# Sequence variants of a nanobody against a thioredoxin-like fold protein

The target is a thioredoxin-like fold domain-containing protein from Alphaproteobacteria.

Target sequence: MLKFFRQSLARFPVRALVLLAALVPGRALAAGELQLLMFEQPGCGWCARWNAEVAPQYPLTDEGRAAPLRRLQLREPLPGGLALQRPVTFTPTFVLVADGAETARLEGYPGEDFFWPLLSRMIAEAGATP

Starting nanobody, numbered sequentially rather than by an antibody scheme: EVQLVESGGGVVQPGGSLRLSCAASGFTISTDYTYWYRQAAGIERELIASIYSSGRTAYADSVKGRFTISRDNSENTMYLQMNSLRAEDTGLYYCVKLKSILYISFLSDDYFHWGQGTLVTVSS

Predicted complex (target, then binder):
């Protein structure tokens, strides 16, 4: 088995593998591209709390880099390219999308200490490591 | 069948302590998302503590520094140690399990498996 495996590797030079990796520079674009959609509206107290507690640091975290934030208004039409499994009717609602298709959803904001582990788990279940 | 059975509630004086237990069956507590909720009369249920598979814990501000969540994986049991109890801690205490990581809602009971609750009364 080791002999057979080594023979297969010898027929695919390391340079060809490196070139294949280098030729996929949009690996982050070619892998299921994650976004975290945040549905919000004016006067939403829990949205304001999330914006104060989480938003400033969000893009600096592993989770935020894995699933960049996109803000949407509850009462505005859904942008093209998004496929949600059901309408959003509450704010804040967080929808994790992969290439625009919903993979997971969190309705309501439970506070920052509860939020981060849930988001990390949602990202991990979508096949991305936070 | 998922089941969660709370115990350890009772009547205590302000400043006292209680330890609640949640015996779980039908799932493994150490690999799942479990929470403590409480509900005072006439008030919405409050998420107060959780322990995650990593051992990371989370607490609501109302209980932080006074309550400690833990688990015993060999007994498949989660605990809540409640210290420095106050009158406002009076209520039914539930342990819950998240049904699915794919759809989470803190706006409805339907997204969790719920225990029956154990009553904690803090009165002088």
């Amino acid at each position: 088995m080791l002999k057979f495996f080594r023979q297969s590797l010898a027929r695919f030079p390391v340079r060809a593998l490196v070139l294949l990796a280098a030729l996929v520079p949009g690996r982050a674009l070619a892998a299921g591209e994650l976004q975290l959609l945040m549905f919000e509206q004016p006067g939403c107290g829990w949205c304001a709390r999330w914006n104060a507690e989480v938003a400033p640091q969000y893009p600096l975290t592993d989770e935020g880099r894995a699933a960049p934030l996109r803000r949407l208004q509850l009462r505005e039409p859904l942008p093209g390219g998004l496929a949600l499994q059901r309408p959003v009717t509450f704010t804040p609602t967080f929808v994790l999308v992969a290439d625009g298709a919903e993979t997971a959803r969190l309705e309501g904001y439970p506070g920052e200490d509860f939020f981060w582990p849930l988001l990390s788990r949602m990202i991990a279940e979508a096949g991305a490591t936070p | 069948e998922v089941q969660l059975v709370e115990s350890g509630g009772g009547v205590v004086q302000p400043g006292g302590s209680l330890r609640l237990s949640c015996a779980a069956s039908g799932f493994t507590i150490s690999t799942d998302y479990t929470y403590w909720y409480r509900q005072a009369a006439g008030i919405e249920r409050e998420l107060i503590a959780s322990i995650y598979s990593s051992g990371r814990t989370a607490y609501a501000d109302s209980v932080k520094g006074r309550f400690t969540i833990s688990r015993d994986n060999s007994e498949n049991t989660m605990y809540l140690q409640m210290n420095s109890l106050r009158a406002e801690d009076t209520g039914l205490y539930y342990c819950v399990k998240l049904k699915s990581i794919l759809y989470i809602s803190f706006l409805s009971d339907d997204y969790f498996h719920w225990g029956q609750g154990t009553l904690v009364t803090v009165s002088s």

All structures and binding effects described here are computed predictions, and none has been measured.

## CDR1, CDR2 and the helical face

The first candidate carries Y52W in CDR2, and predicted binding holds. Binder Tyr52 rests against Pro117 in a target helix, and tryptophan does the same. The larger ring finds no additional partner, and the starting design remains the parent sequence.

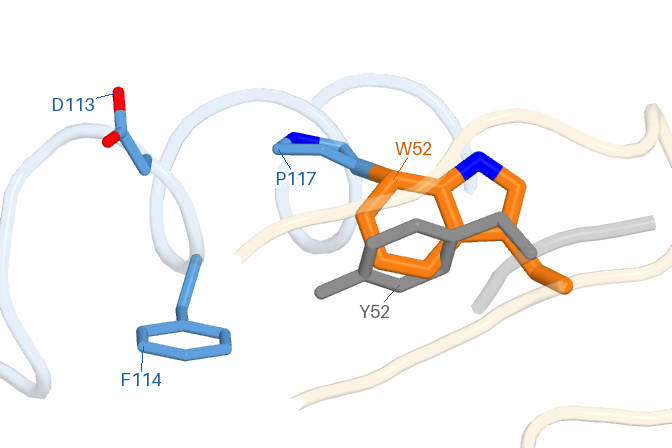
Y52W beside target Asp113, Phe114 and Pro117, with the old side chain in gray, the new one in orange and target residues in blue. These views use one predicted model apiece and draw its polar contacts as dashes; the description keeps to bonds found in a majority of the models.

With Y33F in CDR1 and S105R in CDR3, the modelled grip on the target is looser than before. In the parent sequence, Tyr33 lies against target Leu118 and Arg121, while Ser105 hydrogen-bonds to target Glu107. The candidate cannot be placed reliably on the target, so its contacts are unknown, and this comparison cannot apportion the loss. Neither mutation is kept.

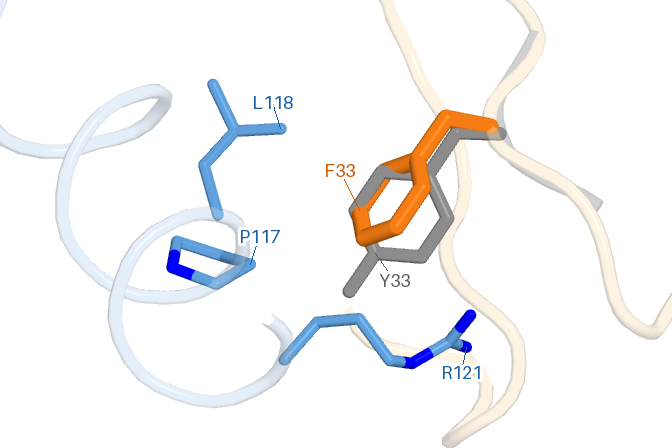
Y33F with target Pro117, Leu118 and Arg121.

Benchmarked against the parent sequence, the candidate combining Y52D and I104V ranks far higher for predicted binding. Binder Asp52 only grazes target Pro117. In CDR3, Val104 preserves the isoleucine's backbone hydrogen bonds to target Arg105 and Glu107 and its packing against Leu106 and Leu118, and also meets Met122. Elsewhere, binder Ser53 gains a hydrogen bond to target Arg121 and binder Ala60 reaches target Phe114, although binder Asp61 approaches the like-charged target Asp113.

The smaller side chains may let the nanobody settle more closely against the helix, but neither mutation can be credited alone. Both enter the parent sequence.

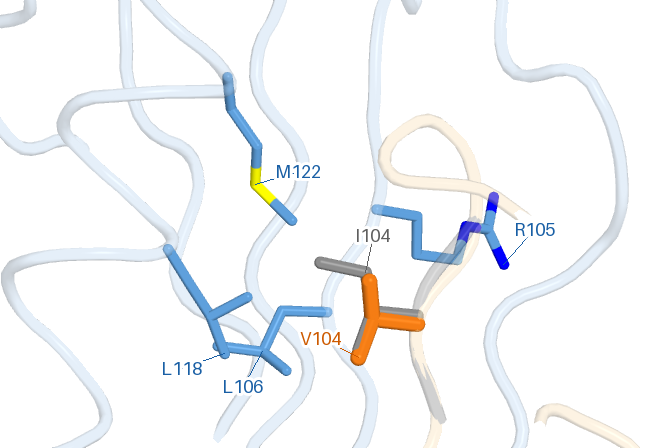
I104V with target Arg105, Leu106, Leu118 and Met122.

## CDR3 along the target strand

When S105R is examined alone, predicted binding worsens sharply. The hydrogen bond from binder Ser105 to target Glu107 gives way to a model with no dependable binding arrangement. Arginine could in principle pair with glutamate, but it may be too long for a place where the two backbones run so close. This mutation could also account for the earlier loss alongside Y33F. Serine stays.

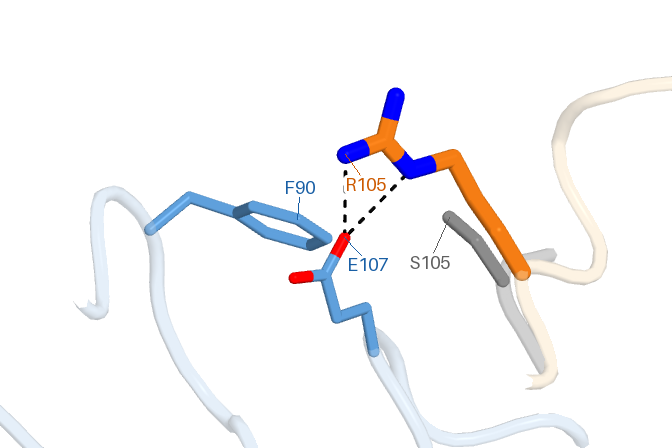
S105R near target Phe90 and Glu107.

The V104Y candidate's predicted grip is much looser than that of the parent sequence. Binder Val104 sits among target Leu106, Leu118 and Met122, where strand meets helix, whereas the tyrosine variant yields no trustworthy placement. A phenol ring probably cannot fit this hydrophobic recess without displacing the paired backbones, and valine is retained.

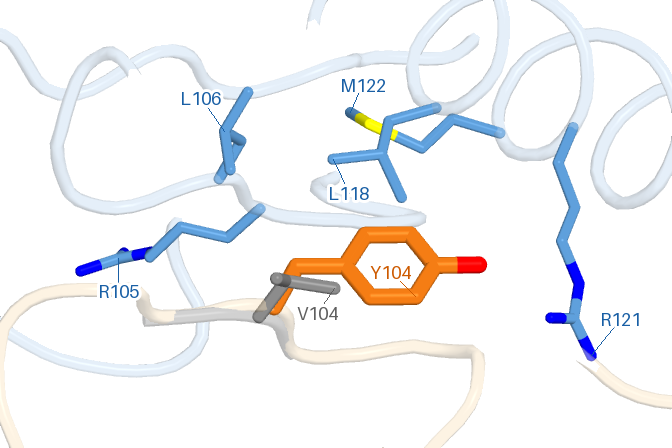
V104Y with target Arg105, Leu106, Leu118, Arg121 and Met122.

Set against the parent sequence, Y33W with V104M ranks far lower for computed binding. Binder Trp33 adds target Pro117 to the tyrosine's partners, Leu118 and Arg121, and binder Met104 reproduces the valine's contacts. However, the hydrogen bond from binder Ser53 to target Arg121 disappears. Extra bulk at either position may shift the interface even while most contacts persist. Both mutations are dropped.

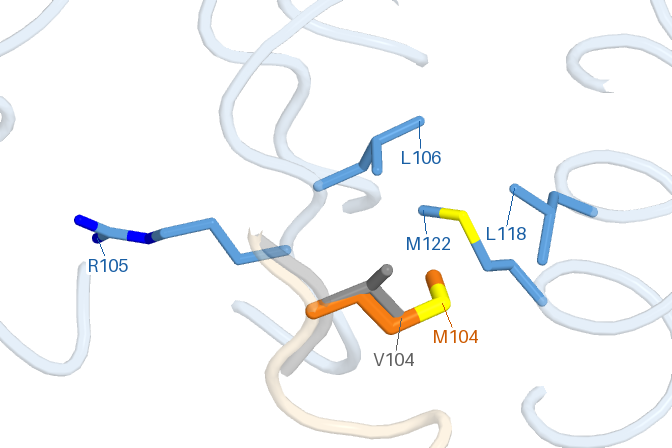
V104M amid target Arg105, Leu106, Leu118 and Met122.

For F106Y, the prediction is that binding holds. Like phenylalanine, binder Tyr106 contacts target Leu106 and Pro110 and pairs with the backbone of Glu107. It loses target Leu118, while binder Tyr33 gains a hydrogen bond to the backbone of target Pro117. These changes may offset each other, and the parent sequence keeps Phe106.

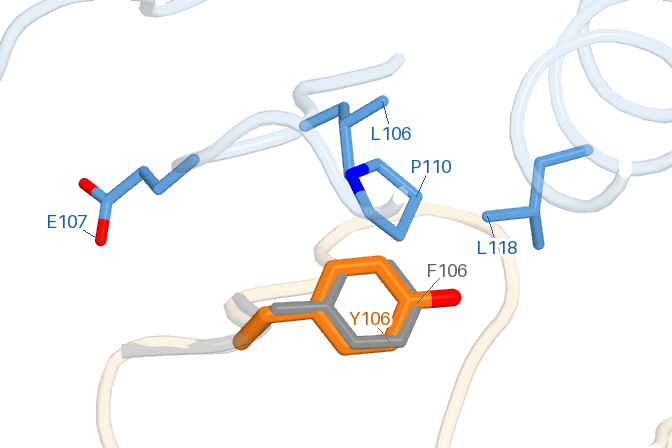
F106Y with target Leu106, Glu107, Pro110 and Leu118.

The Y103M candidate is expected to grip no more tightly or loosely than before. Binder Tyr103 lies across target Arg86, Arg105 and Glu107 and hydrogen-bonds to the glutamate. Methionine keeps only the packing against the arginines, which suggests that the tyrosine's hydrogen bond contributes little net stability. The mutation is not adopted.

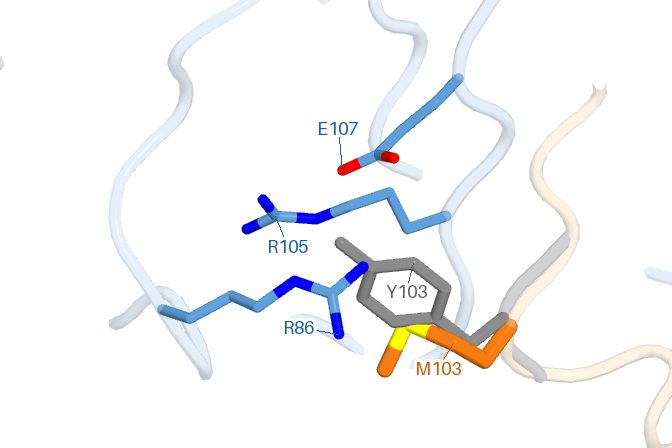
Y103M beside target Arg86, Arg105 and Glu107.

## The helix from Phe114 to Glu125

Compared with the parent sequence, S50I in CDR2 ranks far lower for predicted binding. Both serine and isoleucine touch target Phe114, but binder Arg56 loses its contact with target Pro117 in the variant. Although a hydrophobic residue might seem a natural partner for phenylalanine, the branched side chain may act as a wedge that lifts CDR2 from the helix. Ser50 is kept.

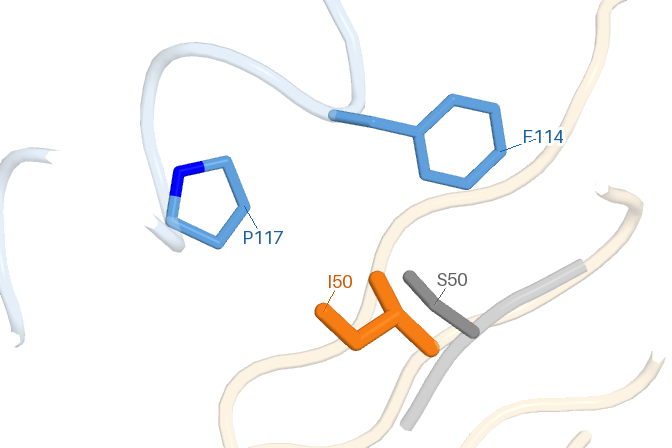
S50I with target Phe114 and Pro117.

The mutation considered next is Y33D, and predicted binding improves. Binder Tyr33 leans on target Leu118 and Arg121, whereas aspartate forms a salt bridge with that arginine. Binder Arg56 also gains a hydrogen bond to target Ser120, while binder Val104 loses touch with target Met122. Complementing the arginine's positive charge appears to be worth more than the aromatic packing given up, and Asp33 joins the parent sequence.

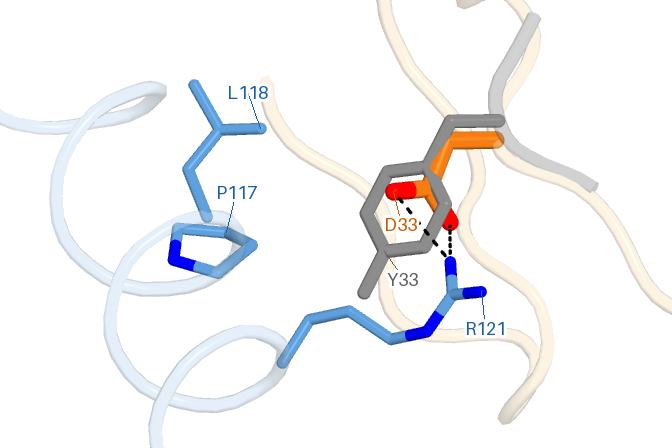
Y33D with target Pro117, Leu118 and Arg121.

With I101Y and Y103E together in CDR3, the modelled grip is about the same as before. Binder Tyr101 retains the isoleucine's contacts with target Arg121 and Glu125 but not Met122. Binder Glu103 exchanges the tyrosine's interactions for a salt bridge to target Arg86, at the price of lying near the negatively charged target Glu102.

The surroundings adjust as well. The backbone of binder Thr31 hydrogen-bonds to target Arg121, and binder Leu102 meets target Ala104 and Glu125. Binder Arg56 loses its bond to target Ser120, and binder Asp61 is no longer close to target Asp113. Gains and losses plausibly cancel, and neither mutation is carried forward.

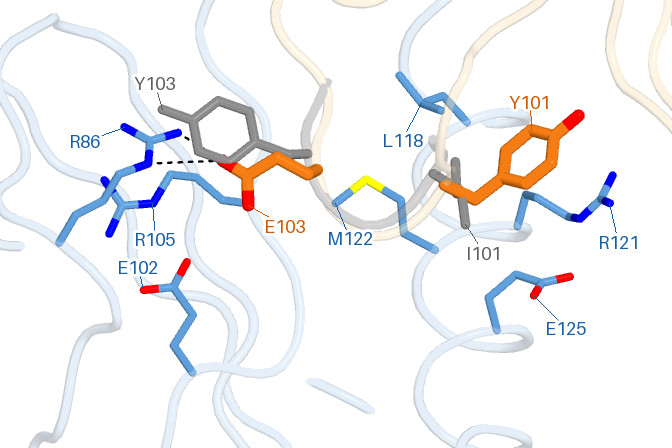
I101Y and Y103E with target Arg86, Glu102, Arg105, Arg121, Met122 and Glu125.

Relative to the parent sequence, Y35I in CDR1 ranks about equally for computed binding. Binder Tyr35 only brushes target Leu118, and isoleucine has no persistent partner. Binder Asp52 now touches target Arg121, binder Val104 trades target Leu118 for Met122, and binder Ala58 leaves target Asp113. Position 35 therefore seems peripheral, and tyrosine remains.

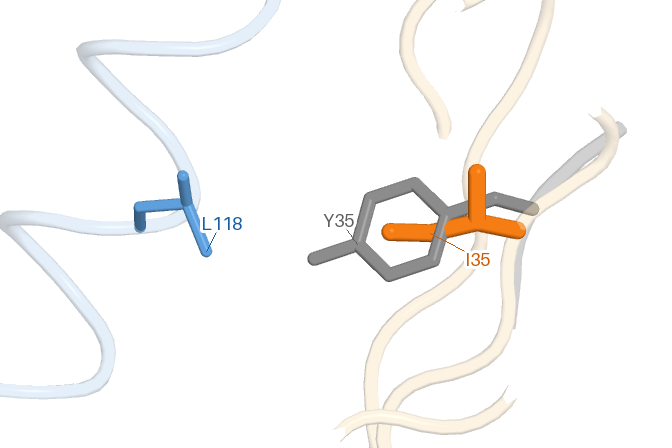
Y35I near target Leu118.

## The strand edge and the adjoining hydrophobic surface

In the case of L102R in CDR3, predicted binding holds. Binder Leu102 forms a main-chain hydrogen bond with target Arg105, and arginine keeps it while adding a bond to the backbone of target Thr103. The added bond may merely replace one made with water. The parent sequence is unchanged.

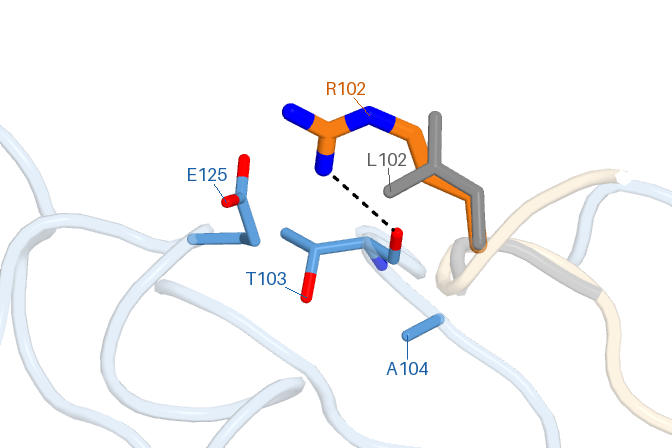
L102R with target Thr103, Ala104 and Glu125.

The candidate carrying D33Q and V104H has a far looser predicted grip. Neutral Gln33 in the binder forfeits the salt bridge and only skims target Pro117, Leu118 and Arg121. Binder His104 maintains the backbone pairing and the contact with target Leu106 but loses Leu118, and binder Arg56 no longer bonds to target Ser120. The missing charge, a polar ring in a hydrophobic recess, or both could be responsible. Neither mutation is retained.

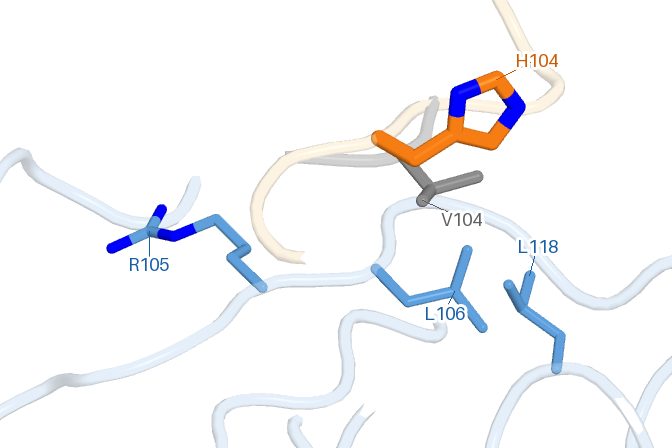
V104H with target Arg105, Leu106 and Leu118.

Benchmarked against the parent sequence, L102V ranks about level for predicted binding. The main-chain bond to target Arg105 survives, and binder Val104 regains target Met122. Since leucine, arginine and valine fare alike, binder position 102 appears to act mainly through its backbone. Leucine stays.

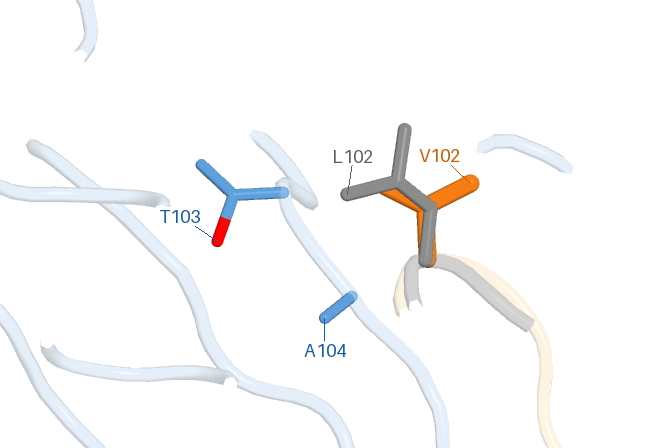
L102V beside target Thr103 and Ala104.

With F106P, computed binding worsens greatly. Binder Phe106 covers target Leu106, Pro110 and Leu118 and hydrogen-bonds to the backbone of Glu107, while proline keeps only the Leu106 contact. Proline lacks both an aromatic ring and a backbone amide hydrogen, which probably explains why it is not tolerated where tyrosine is. The mutation is discarded.

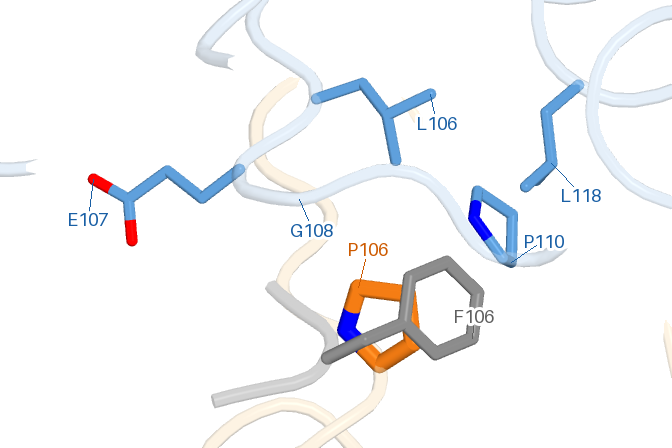
F106P with target Leu106, Glu107, Gly108, Pro110 and Leu118.

The modelled grip of the candidate pairing L98V with S105Y is much looser than before. In CDR3 of the parent sequence, Leu98 makes only glancing contact with target Leu118, and Ser105 hydrogen-bonds to target Glu107. No reliable complex emerges for the variant. Crowding at binder position 105 would agree with the S105R result, although an effect of L98V cannot be excluded. Both are set aside.

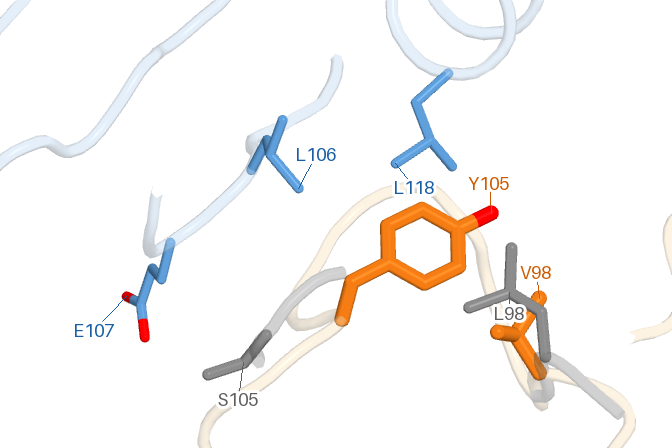
S105Y and L98V with target Leu106, Glu107 and Leu118.

## The interface as a whole

The best design of the series carries Y33D, Y52D and I104V. It ranks far above the starting nanobody for predicted binding, and its interface is modelled with confidence.

Final sequence: EVQLVESGGGVVQPGGSLRLSCAASGFTISTDDTYWYRQAAGIERELIASIDSSGRTAYADSVKGRFTISRDNSENTMYLQMNSLRAEDTGLYYCVKLKSILYVSFLSDDYFHWGQGTLVTVSS

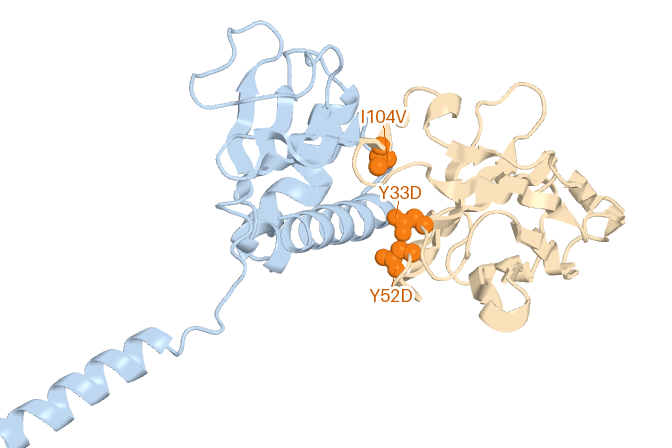
The final complex, with the target in pale blue, the binder in pale orange and the side chains that differ from the start as orange spheres.

The predictions favor a binder whose CDR3 pairs with the target strand at Arg105 and Glu107 through the backbone of binder positions 102, 104 and 106. Along this segment they prefer a compact aliphatic residue such as valine at 104, a small hydrogen-bonding serine at 105, and phenylalanine or tyrosine at 106. Against the target helix, they favor aspartate at binder position 33 to pair with target Arg121, and a small residue at 50, where binder Leu47, Ser50, Ala58 and Ala60 gather around target Phe114. Binder Asp52 belongs to the favored combination, though its contribution is not separated from that of Val104.

Binder positions 35, 101, 102 and 103 accept the substitutions examined without a predicted gain, even when a hydrogen bond or salt bridge is added. The clearest changes to avoid are isoleucine at 50, tyrosine at 104, arginine at 105 and proline at 106. Methionine or histidine at 104 and tyrosine at 105 are also suspect, although they appear only in double mutants. Overall, the models favor intact backbone pairing, small side chains where the surfaces approach closely, and a negative charge opposite target Arg121.